Fitting a minibinder to a Rhodopseudomonas DUF2249 domain

How can a small protein grip a surface that is both oily and charged? This largely helical site, on a DUF2249 domain-containing protein from Rhodopseudomonas, mixes hydrophobic side chains with arginines, histidines and aspartates. A partner has to cover the former without stranding the latter. All structures and outcomes here are model predictions, not laboratory measurements.

Target sequence: MLLGMKQQQLVPSIDVRTLPRSSRHPTVFSLFDQLAPGHSLELLSDHDPRPLRYLFDVRRTASFHWDYLQAGSTVWRVRIRKLAGASDSAAAAG

Starting 66-residue binder: QEISISDLDGIEFEFSDGDYYYILVSTKDNSMLIFFYKEEDEVEYYEITAEEFIKLAELFLEKARQ

Backbone model:
């Protein structure tokens, strides 16, 4: 949905399997940085995106929420939501 | 950015979690890298800041104690 359907927020979805390996993490961070507070992106992978989660932990500390929507087998789906206001708490390290 | 193993400066921290292996290293030019890979897959790596290096090392040590 476009802007008029708030409950149908456009949630960018990215299938990292379609990206070169060197572009996977930078692309997800770029999409995350474009999110408005409270909005989310979803990623799809054929492996646990745990390496990306650790980078989020240190690069966007206290600024995101990570939900495994589907974990295991052949498909891994994660929703990453940008938190409102969390970056105002002296996270000026970045 | 292409880094060969011969460019590494010898600070190295290894961690494994699930199917992944992680290596934090420094280079001769004081760049910090994180390598991660899964068995049989190509190695991926990204440059990180020194602050991120320390935070990742602390995170990995905490996870290893669990």
């Amino acid at each position: 949905m476009l802007l008029g359907m708030k409950q149908q927020q456009l949630v960018p979805s990215i299938d990292v399997r379609t990206l070169p390996r060197s572009s996977r993490h930078p692309t997800v961070f770029s999409l995350f940085d474009q999110l408005a507070p409270g909005h989310s992106l979803e990623l799809l992978s054929d492996h646990d995106p745990r390496p990306l989660r650790y980078l989020f932990d240190v690069r966007r500390t206290a600024s995101f929420h990570w939900d495994y929507l589907q974990a295991g087998s052949t498909v891994w789906r994660v929703r990453i939501r940008k938190l409102a206001g969390a970056s105002d708490s002296a996270a000026a390290a970045g | 950015q292409e880094i060969s193993i011969s460019d590494l400066d010898g600070i190295e921290f290894e961690f494994s979690d699930g199917d992944y292996y992680y290596i934090l290293v420094s280079t001769k030019d004081n760049s910090m890298l994180i390598f991660f890979y899964k068995e049989e897959d190509e190695v991926e790596y990204y440059e990180i800041t020194a602050e991120e290096f320390i935070k990742l090392a602390e995170l990995f040590l905490e996870k290893a104690r669990q």

The binder presents a sheet and a helix to the target. Each trial makes several swaps at once in the current lead, beginning with the starting design, and the swaps are kept only if the variant becomes the new lead. Swapped residues always belong to the binder, and the partners they touch belong to the target.

Problem. Tyr20 rests on target Pro51 and hydrogen-bonds to the Asp48 backbone, Glu42 grazes Arg21, and Glu52 lies against Val58 and forms a salt bridge with Arg59. What does Y20A/E42N/E52R do?

Solution. It is predicted to impair binding severely, and no reliable pose emerges. Plausibly, alanine leaves the proline uncovered while the new arginine repels target Arg59.

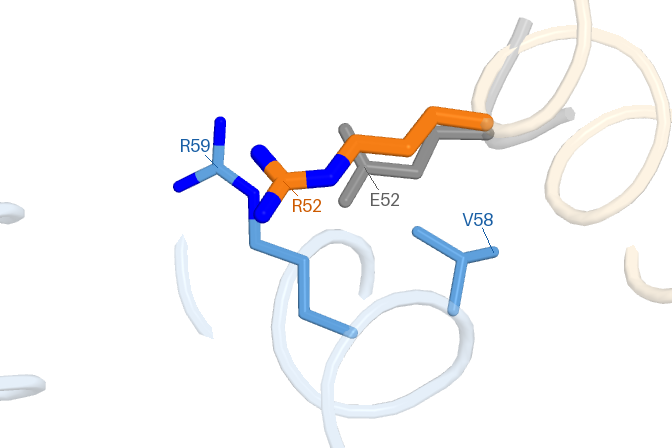
E52R overlaid on the earlier pose near target Val58 and Arg59, with the old side chain gray, the new one orange and target residues blue. In every panel, a dashed line is a polar contact in that particular model; the text counts only contacts that most of the models share.

Problem. Tyr37 has no steady partner, Glu44 pairs with target Arg21, and Lys55 leans on Val58. How does Y37H/E44D/K55R fare?

Solution. Predicted affinity is higher, making this the current lead. His37 meets target His47, while Asp44 and Arg55 keep their predecessors' contacts. Binder Phe35 and Tyr46 now cover target Pro51 in place of Phe36, and binder Lys38 loses its hydrogen bond to His47. Preserving the charges while adding ring contacts may explain the gain.

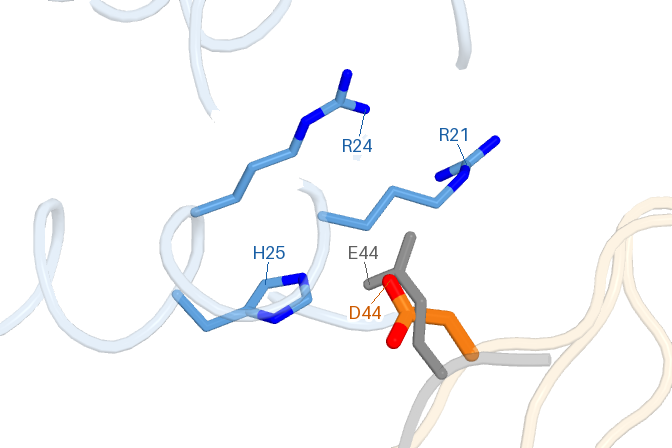
E44D beside target Arg21, Arg24 and His25.

Problem. Tyr22 covers target Pro51 and Tyr54, Glu42 now forms a salt bridge with Arg21, and Arg55 touches Val58. What follows from Y22F/E42N/R55I?

Solution. The variant is predicted to bind more weakly. Phe22 keeps its partners and adds target Arg50, and Ile55 still touches Val58, but neutral Asn42 hardly reaches Arg21. The missing salt bridge is a likely cost.

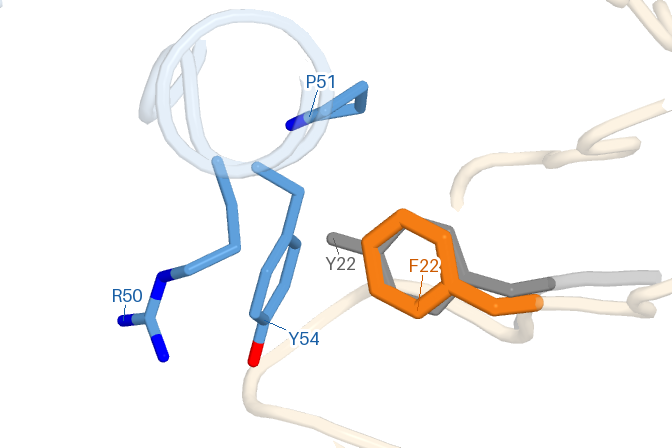
Y22F with target Arg50, Pro51 and Tyr54.

Problem. Binder Glu40 touches and hydrogen-bonds to target His47. With Tyr22 on Pro51 and Tyr54, and Glu52 paired with Arg59, does Y22F/E40R/E52M help?

Solution. The calculation strongly disfavors it and finds no dependable pose. Removing two acids and adding an arginine probably suits this arginine-rich site poorly.

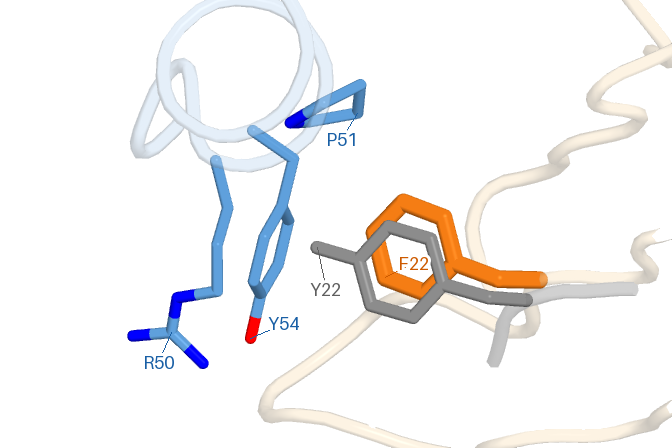
Y22F near target Arg50, Pro51 and Tyr54.

Problem. Tyr46 touches target His25, Pro51 and Leu55, Glu52 pairs with Arg59, and binder Leu59 lies on Tyr54 and Asp57. What about Y46M/E52F/L59E?

Solution. This is a large predicted loss, with the pose left uncertain. Phenylalanine cannot form the salt bridge, and Glu59 may bring a negative charge too close to target Asp57.

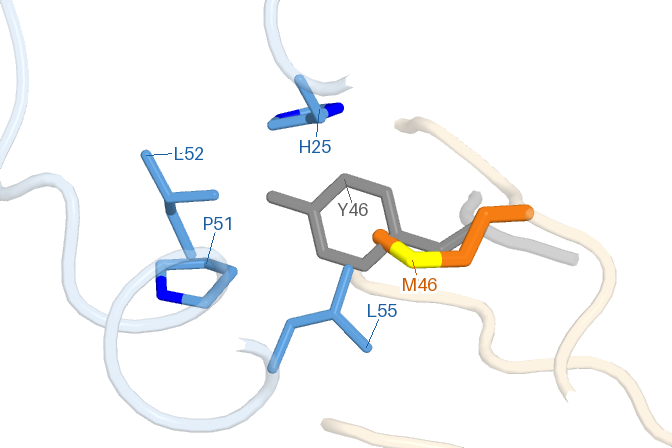
Y46M overlaid on the earlier pose, with target His25, Pro51, Leu52 and Leu55.

Problem. His37 rests against target His47, Arg55 against Val58, and Lys63 against Tyr54. How will H37Q/R55V/K63L compare?

Solution. Predicted affinity is much lower, and the binder cannot be placed confidently. Valine and leucine are oily, but may lack the reach of the long side chains they replace.

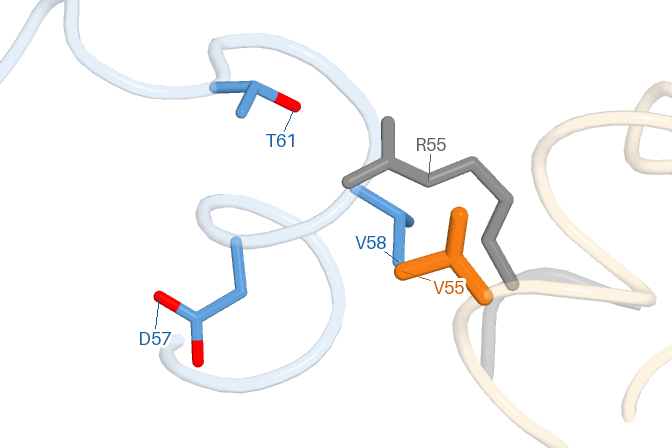
R55V beside target Asp57, Val58 and Thr61.

Problem. Asp17 hydrogen-bonds to target Tyr54, Phe35 sits on Pro51, and Leu56 touches Tyr54 and Val58. What comes of D17L/F35W/L56M?

Solution. These swaps are predicted to improve binding and give a new lead. Leu17 only brushes Tyr54, but Trp35 spans target His25 and Pro51, and Met56 adds Leu55, which binder Leu33 now touches too. Binder Tyr46 trades Pro51 for Pro26, and Glu52 leaves Val58. Fuller hydrophobic coverage probably outweighs the lost hydrogen bond.

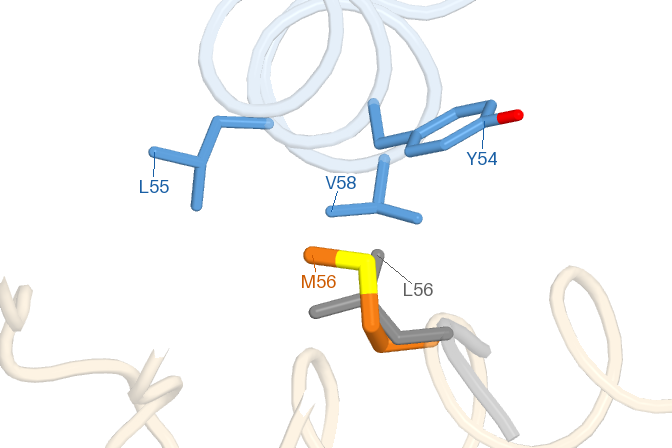
L56M among target Tyr54, Leu55 and Val58.

Problem. Glu52 pairs with target Arg59, Arg55 touches Val58 and now hydrogen-bonds to its backbone, and Leu59 covers Tyr54 and Asp57. Is E52Q/R55Q/L59I an improvement?

Solution. Binding is predicted to be far weaker, with no trustworthy pose. The swaps look mild, but glutamine lacks glutamate's charge and arginine's length, either of which could matter.

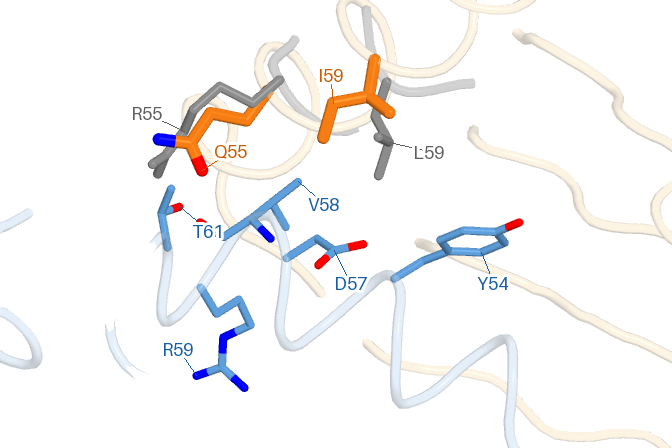
R55Q and L59I overlaid on the earlier pose, with target Tyr54, Asp57, Val58, Arg59 and Thr61.

Problem. Leu17 skims target Tyr54, Glu52 pairs with Arg59, and Met56 touches Tyr54, Leu55 and Val58. Where does L17D/E52Q/M56L lead?

Solution. It brings a steep predicted loss and an unresolved pose. Asp17 and Leu56 both served in earlier leads, so suspicion falls on neutralizing Glu52, though that swap is not tested alone.

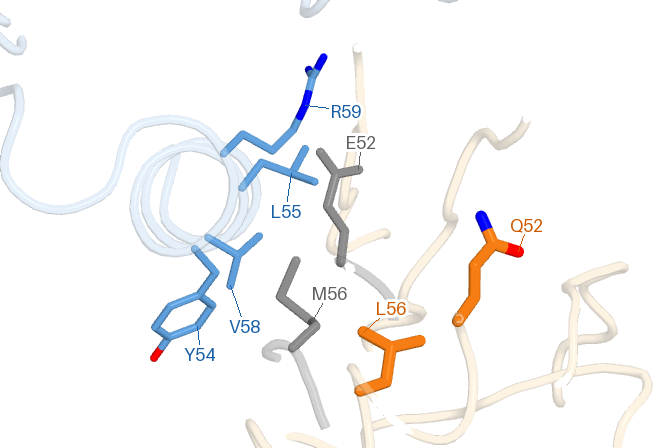
M56L and E52Q overlaid on the earlier pose, with target Tyr54, Leu55, Val58 and Arg59.

Problem. Tyr22 covers target Pro51 and Tyr54, Arg55 holds the Val58 backbone, and Met56 contacts Tyr54, Leu55 and Val58. What happens with Y22F/R55Q/M56L?

Solution. Predicted affinity falls sharply. Phe22 adds target Arg50 and Leu17 settles on Tyr54, but Gln55 loses the backbone hydrogen bond, Leu56 misses target Leu55, and binder Tyr46 leaves Phe29. Shorter side chains on the binder's helix seem to loosen its grip.

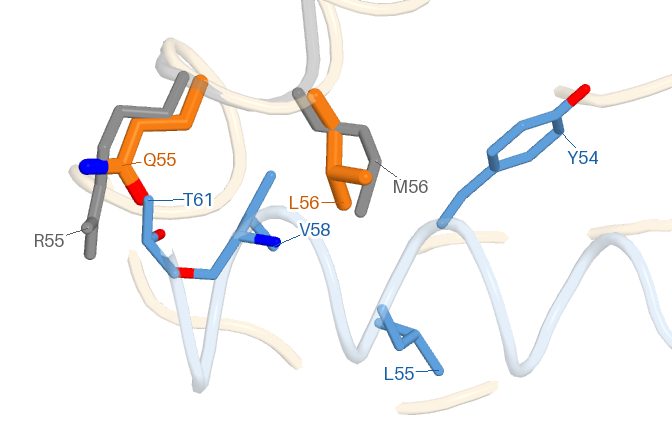
M56L and R55Q beside target Tyr54, Leu55, Val58 and Thr61.

Problem. Asp44 forms a salt bridge with target Arg21, while Tyr22 covers Pro51 and Tyr54 and Arg55 holds Val58. How does Y22L/D44Y/R55Q do?

Solution. It is heavily disfavored by the calculation, which settles on no firm pose. Losing an aromatic ring, an acid and arginine's reach probably weakens separate parts of the interface together.

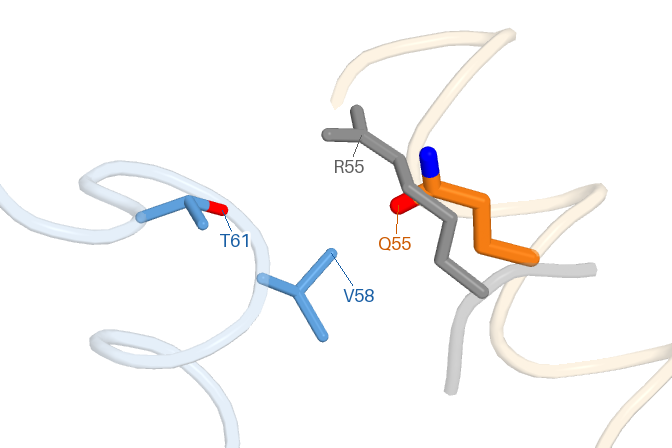
R55Q near target Val58 and Thr61.

Problem. His37 touches target His47, Met56 lies on Tyr54, Leu55 and Val58, and Ala57 has no regular partner. What does H37Y/M56L/A57I bring?

Solution. A large loss is predicted, and the binder shifts. Neither Tyr37 nor Ile57 finds a steady partner, binder Leu56 and Leu33 lose target Leu55, and Trp35 leaves His25 and Pro51. Binder Phe36 moves onto Pro51 and Glu52 onto Val58, apparently too little compensation.

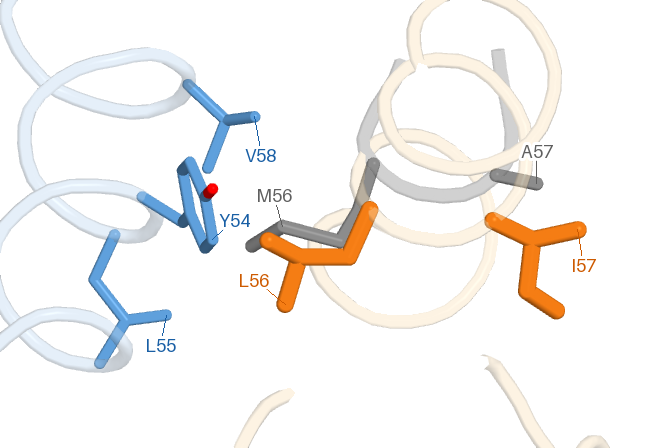
M56L and A57I with target Tyr54, Leu55 and Val58.

Problem. Tyr46 touches target His25, Pro26, Phe29, Leu55 and Arg59, also hydrogen-bonding to that arginine. His37 meets His47, and Ile48 grazes Leu55. What is expected of H37W/Y46F/I48V?

Solution. Much weaker binding is predicted, without a credible pose. Tryptophan may be too bulky beside target His47. Phe46 also lacks a hydroxyl, but its share of the loss is unknown.

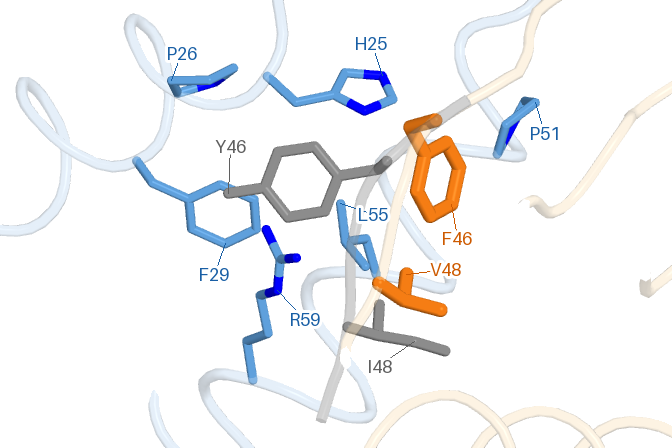
Y46F and I48V near target His25, Pro26, Phe29, Pro51, Leu55 and Arg59.

Problem. His37 contacts target His47, Glu42 pairs with Arg21, and Leu59 covers Tyr54 and Asp57. Does H37T/E42Q/L59T pay off?

Solution. Predicted affinity drops a long way, and the pose is unreliable. The threonines probably cover less surface, and glutamine cannot balance arginine's charge.

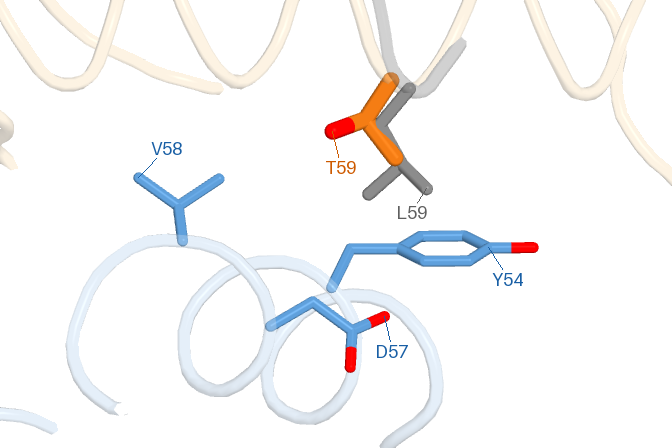
L59T beside target Tyr54, Asp57 and Val58.

Problem. Tyr22 lies on target Pro51 and Tyr54, Glu42 pairs with Arg21, and Tyr46 stretches from His25 to Arg59. What results from Y22R/E42D/Y46G?

Solution. The swaps are predicted to impair binding greatly, and the pose moves. Arg22 has no steady contact, Asp42 scarcely reaches Arg21, and Gly46 only brushes His25. Binder Tyr20 and Leu33 lose contacts, while Phe36 and Asp44 gain some. Removing both rings likely unseats the sheet.

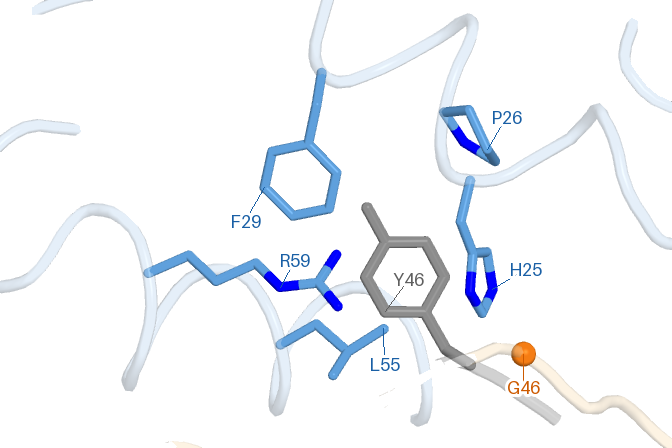
Y46G with target His25, Pro26, Phe29, Leu55 and Arg59.

Problem. Glu40 hydrogen-bonds to target His47, and both Tyr46 and Met56 touch Leu55 among other partners. How does E40Q/Y46H/M56I compare?

Solution. The calculation disfavors it by a wide margin and leaves the pose in doubt. Polar histidine and branched isoleucine may fit poorly around target Leu55, and another acid is gone.

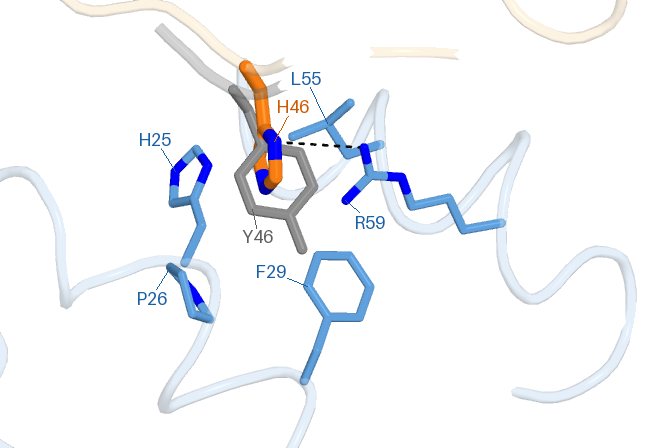
Y46H near target His25, Pro26, Phe29, Leu55 and Arg59.

Problem. Leu17 grazes target Tyr54, Lys63 lies against it, and Tyr20 covers Arg50 and Pro51 while bonding to the Asp48 backbone. What about L17M/Y20H/K63E?

Solution. Binding is predicted to weaken greatly, and no convincing pose appears. Histidine may be too small to cover the proline and reach the backbone, and glutamate may suit target Tyr54 less well than lysine.

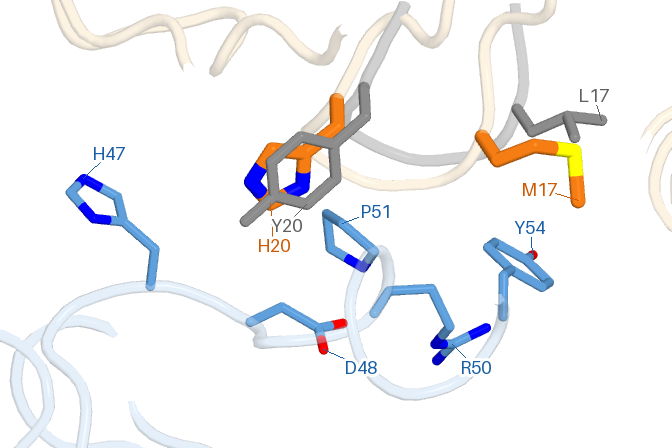
Y20H and L17M with target His47, Asp48, Arg50, Pro51 and Tyr54.

Problem. Glu40 bonds to target His47, Glu51 barely meets Gly94, and Leu59 rests on Tyr54 and Asp57. What does E40R/E51Q/L59F do?

Solution. The result is a major predicted loss with no secure pose. Charge reversal beside target His47 or crowding by phenylalanine could be responsible.

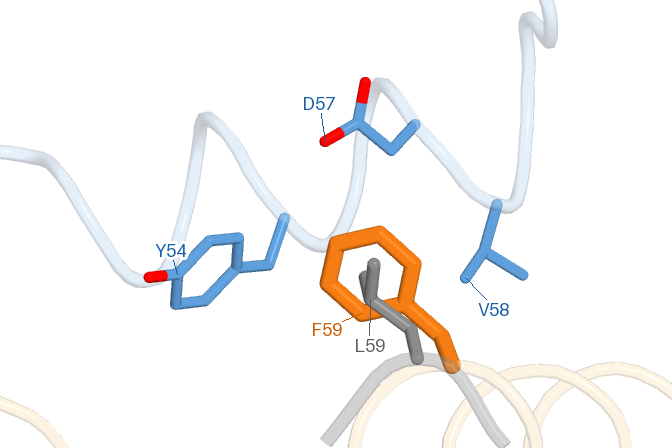
L59F beside target Tyr54, Asp57 and Val58.

Problem. Leu17 skims target Tyr54, Tyr20 touches Arg50 and Pro51 and bonds to the Asp48 backbone, and Tyr46 contacts His25, Pro26, Phe29, Leu55 and Arg59. How does L17D/Y20W/Y46T fare?

Solution. It is predicted to bind more tightly and takes the lead. Asp17 forms a salt bridge with target Arg50 and a hydrogen bond to Tyr54. Trp20 keeps the backbone bond and covers His47 and Pro51. Thr46 touches only Leu55, but binder Glu47 gains a backbone hydrogen bond to target Arg59, and Glu52 returns to Val58. These additions apparently outweigh the tyrosine's lost contacts.

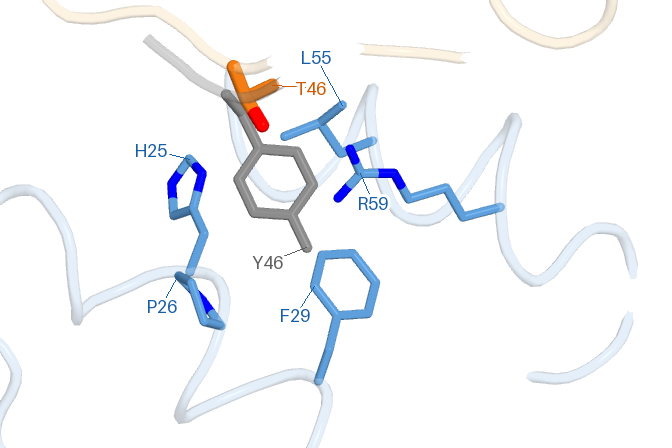
Y46T with target His25, Pro26, Phe29, Leu55 and Arg59.

This design is the best overall, with a confidently modelled interface and far higher predicted affinity than the start. It carries Y20W/F35W/Y37H/E44D/Y46T/K55R/L56M, with Asp17 restored.

Final binder: QEISISDLDGIEFEFSDGDWYYILVSTKDNSMLIWFHKEEDEVDYTEITAEEFIRMAELFLEKARQ

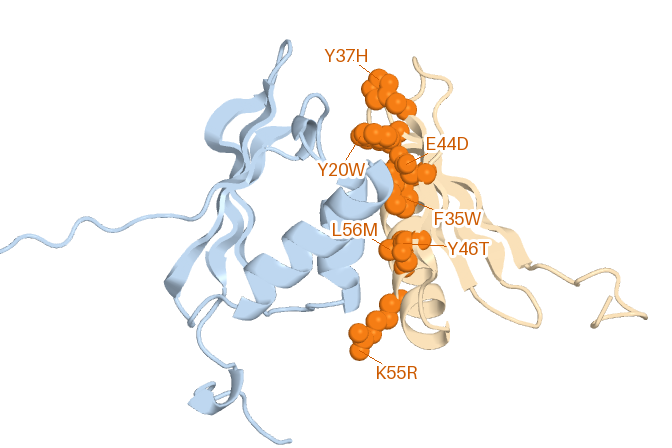
The final complex, with the target pale blue, the binder pale orange and side chains that differ from the start as orange spheres.

What does this target want? Because swaps always come in groups, the roles of single positions remain inferences. The predictions favor a hydrophobic center, with binder Trp20, Tyr22 and Trp35 over target Pro51, and binder Phe15, Tyr22, Met56 and Phe60 around target Tyr54. Flexible Met56 also reaches target Leu55, alongside binder Leu33 and Thr46. Position 46 need not be aromatic, at least in the company of Asp17 and Trp20.

Around that center, the predictions favor acids facing the target's arginines: binder Glu42 and Asp44 for Arg21, Asp17 for Arg50, and Glu52 for Arg59. They also favor binder His37 and Glu40 beside target His47, and on the binder's helix a long Arg55 at target Val58, Leu59 at Asp57 and Lys63 at Tyr54.

The changes to avoid, on these predictions, are neutralizing or reversing the acids at binder positions 40, 42, 44 and 52, shrinking the rings at 20 and 22, shortening Arg55 or Met56, and replacing His37 or Leu59. Even conservative swaps at these positions appear in variants with large predicted losses.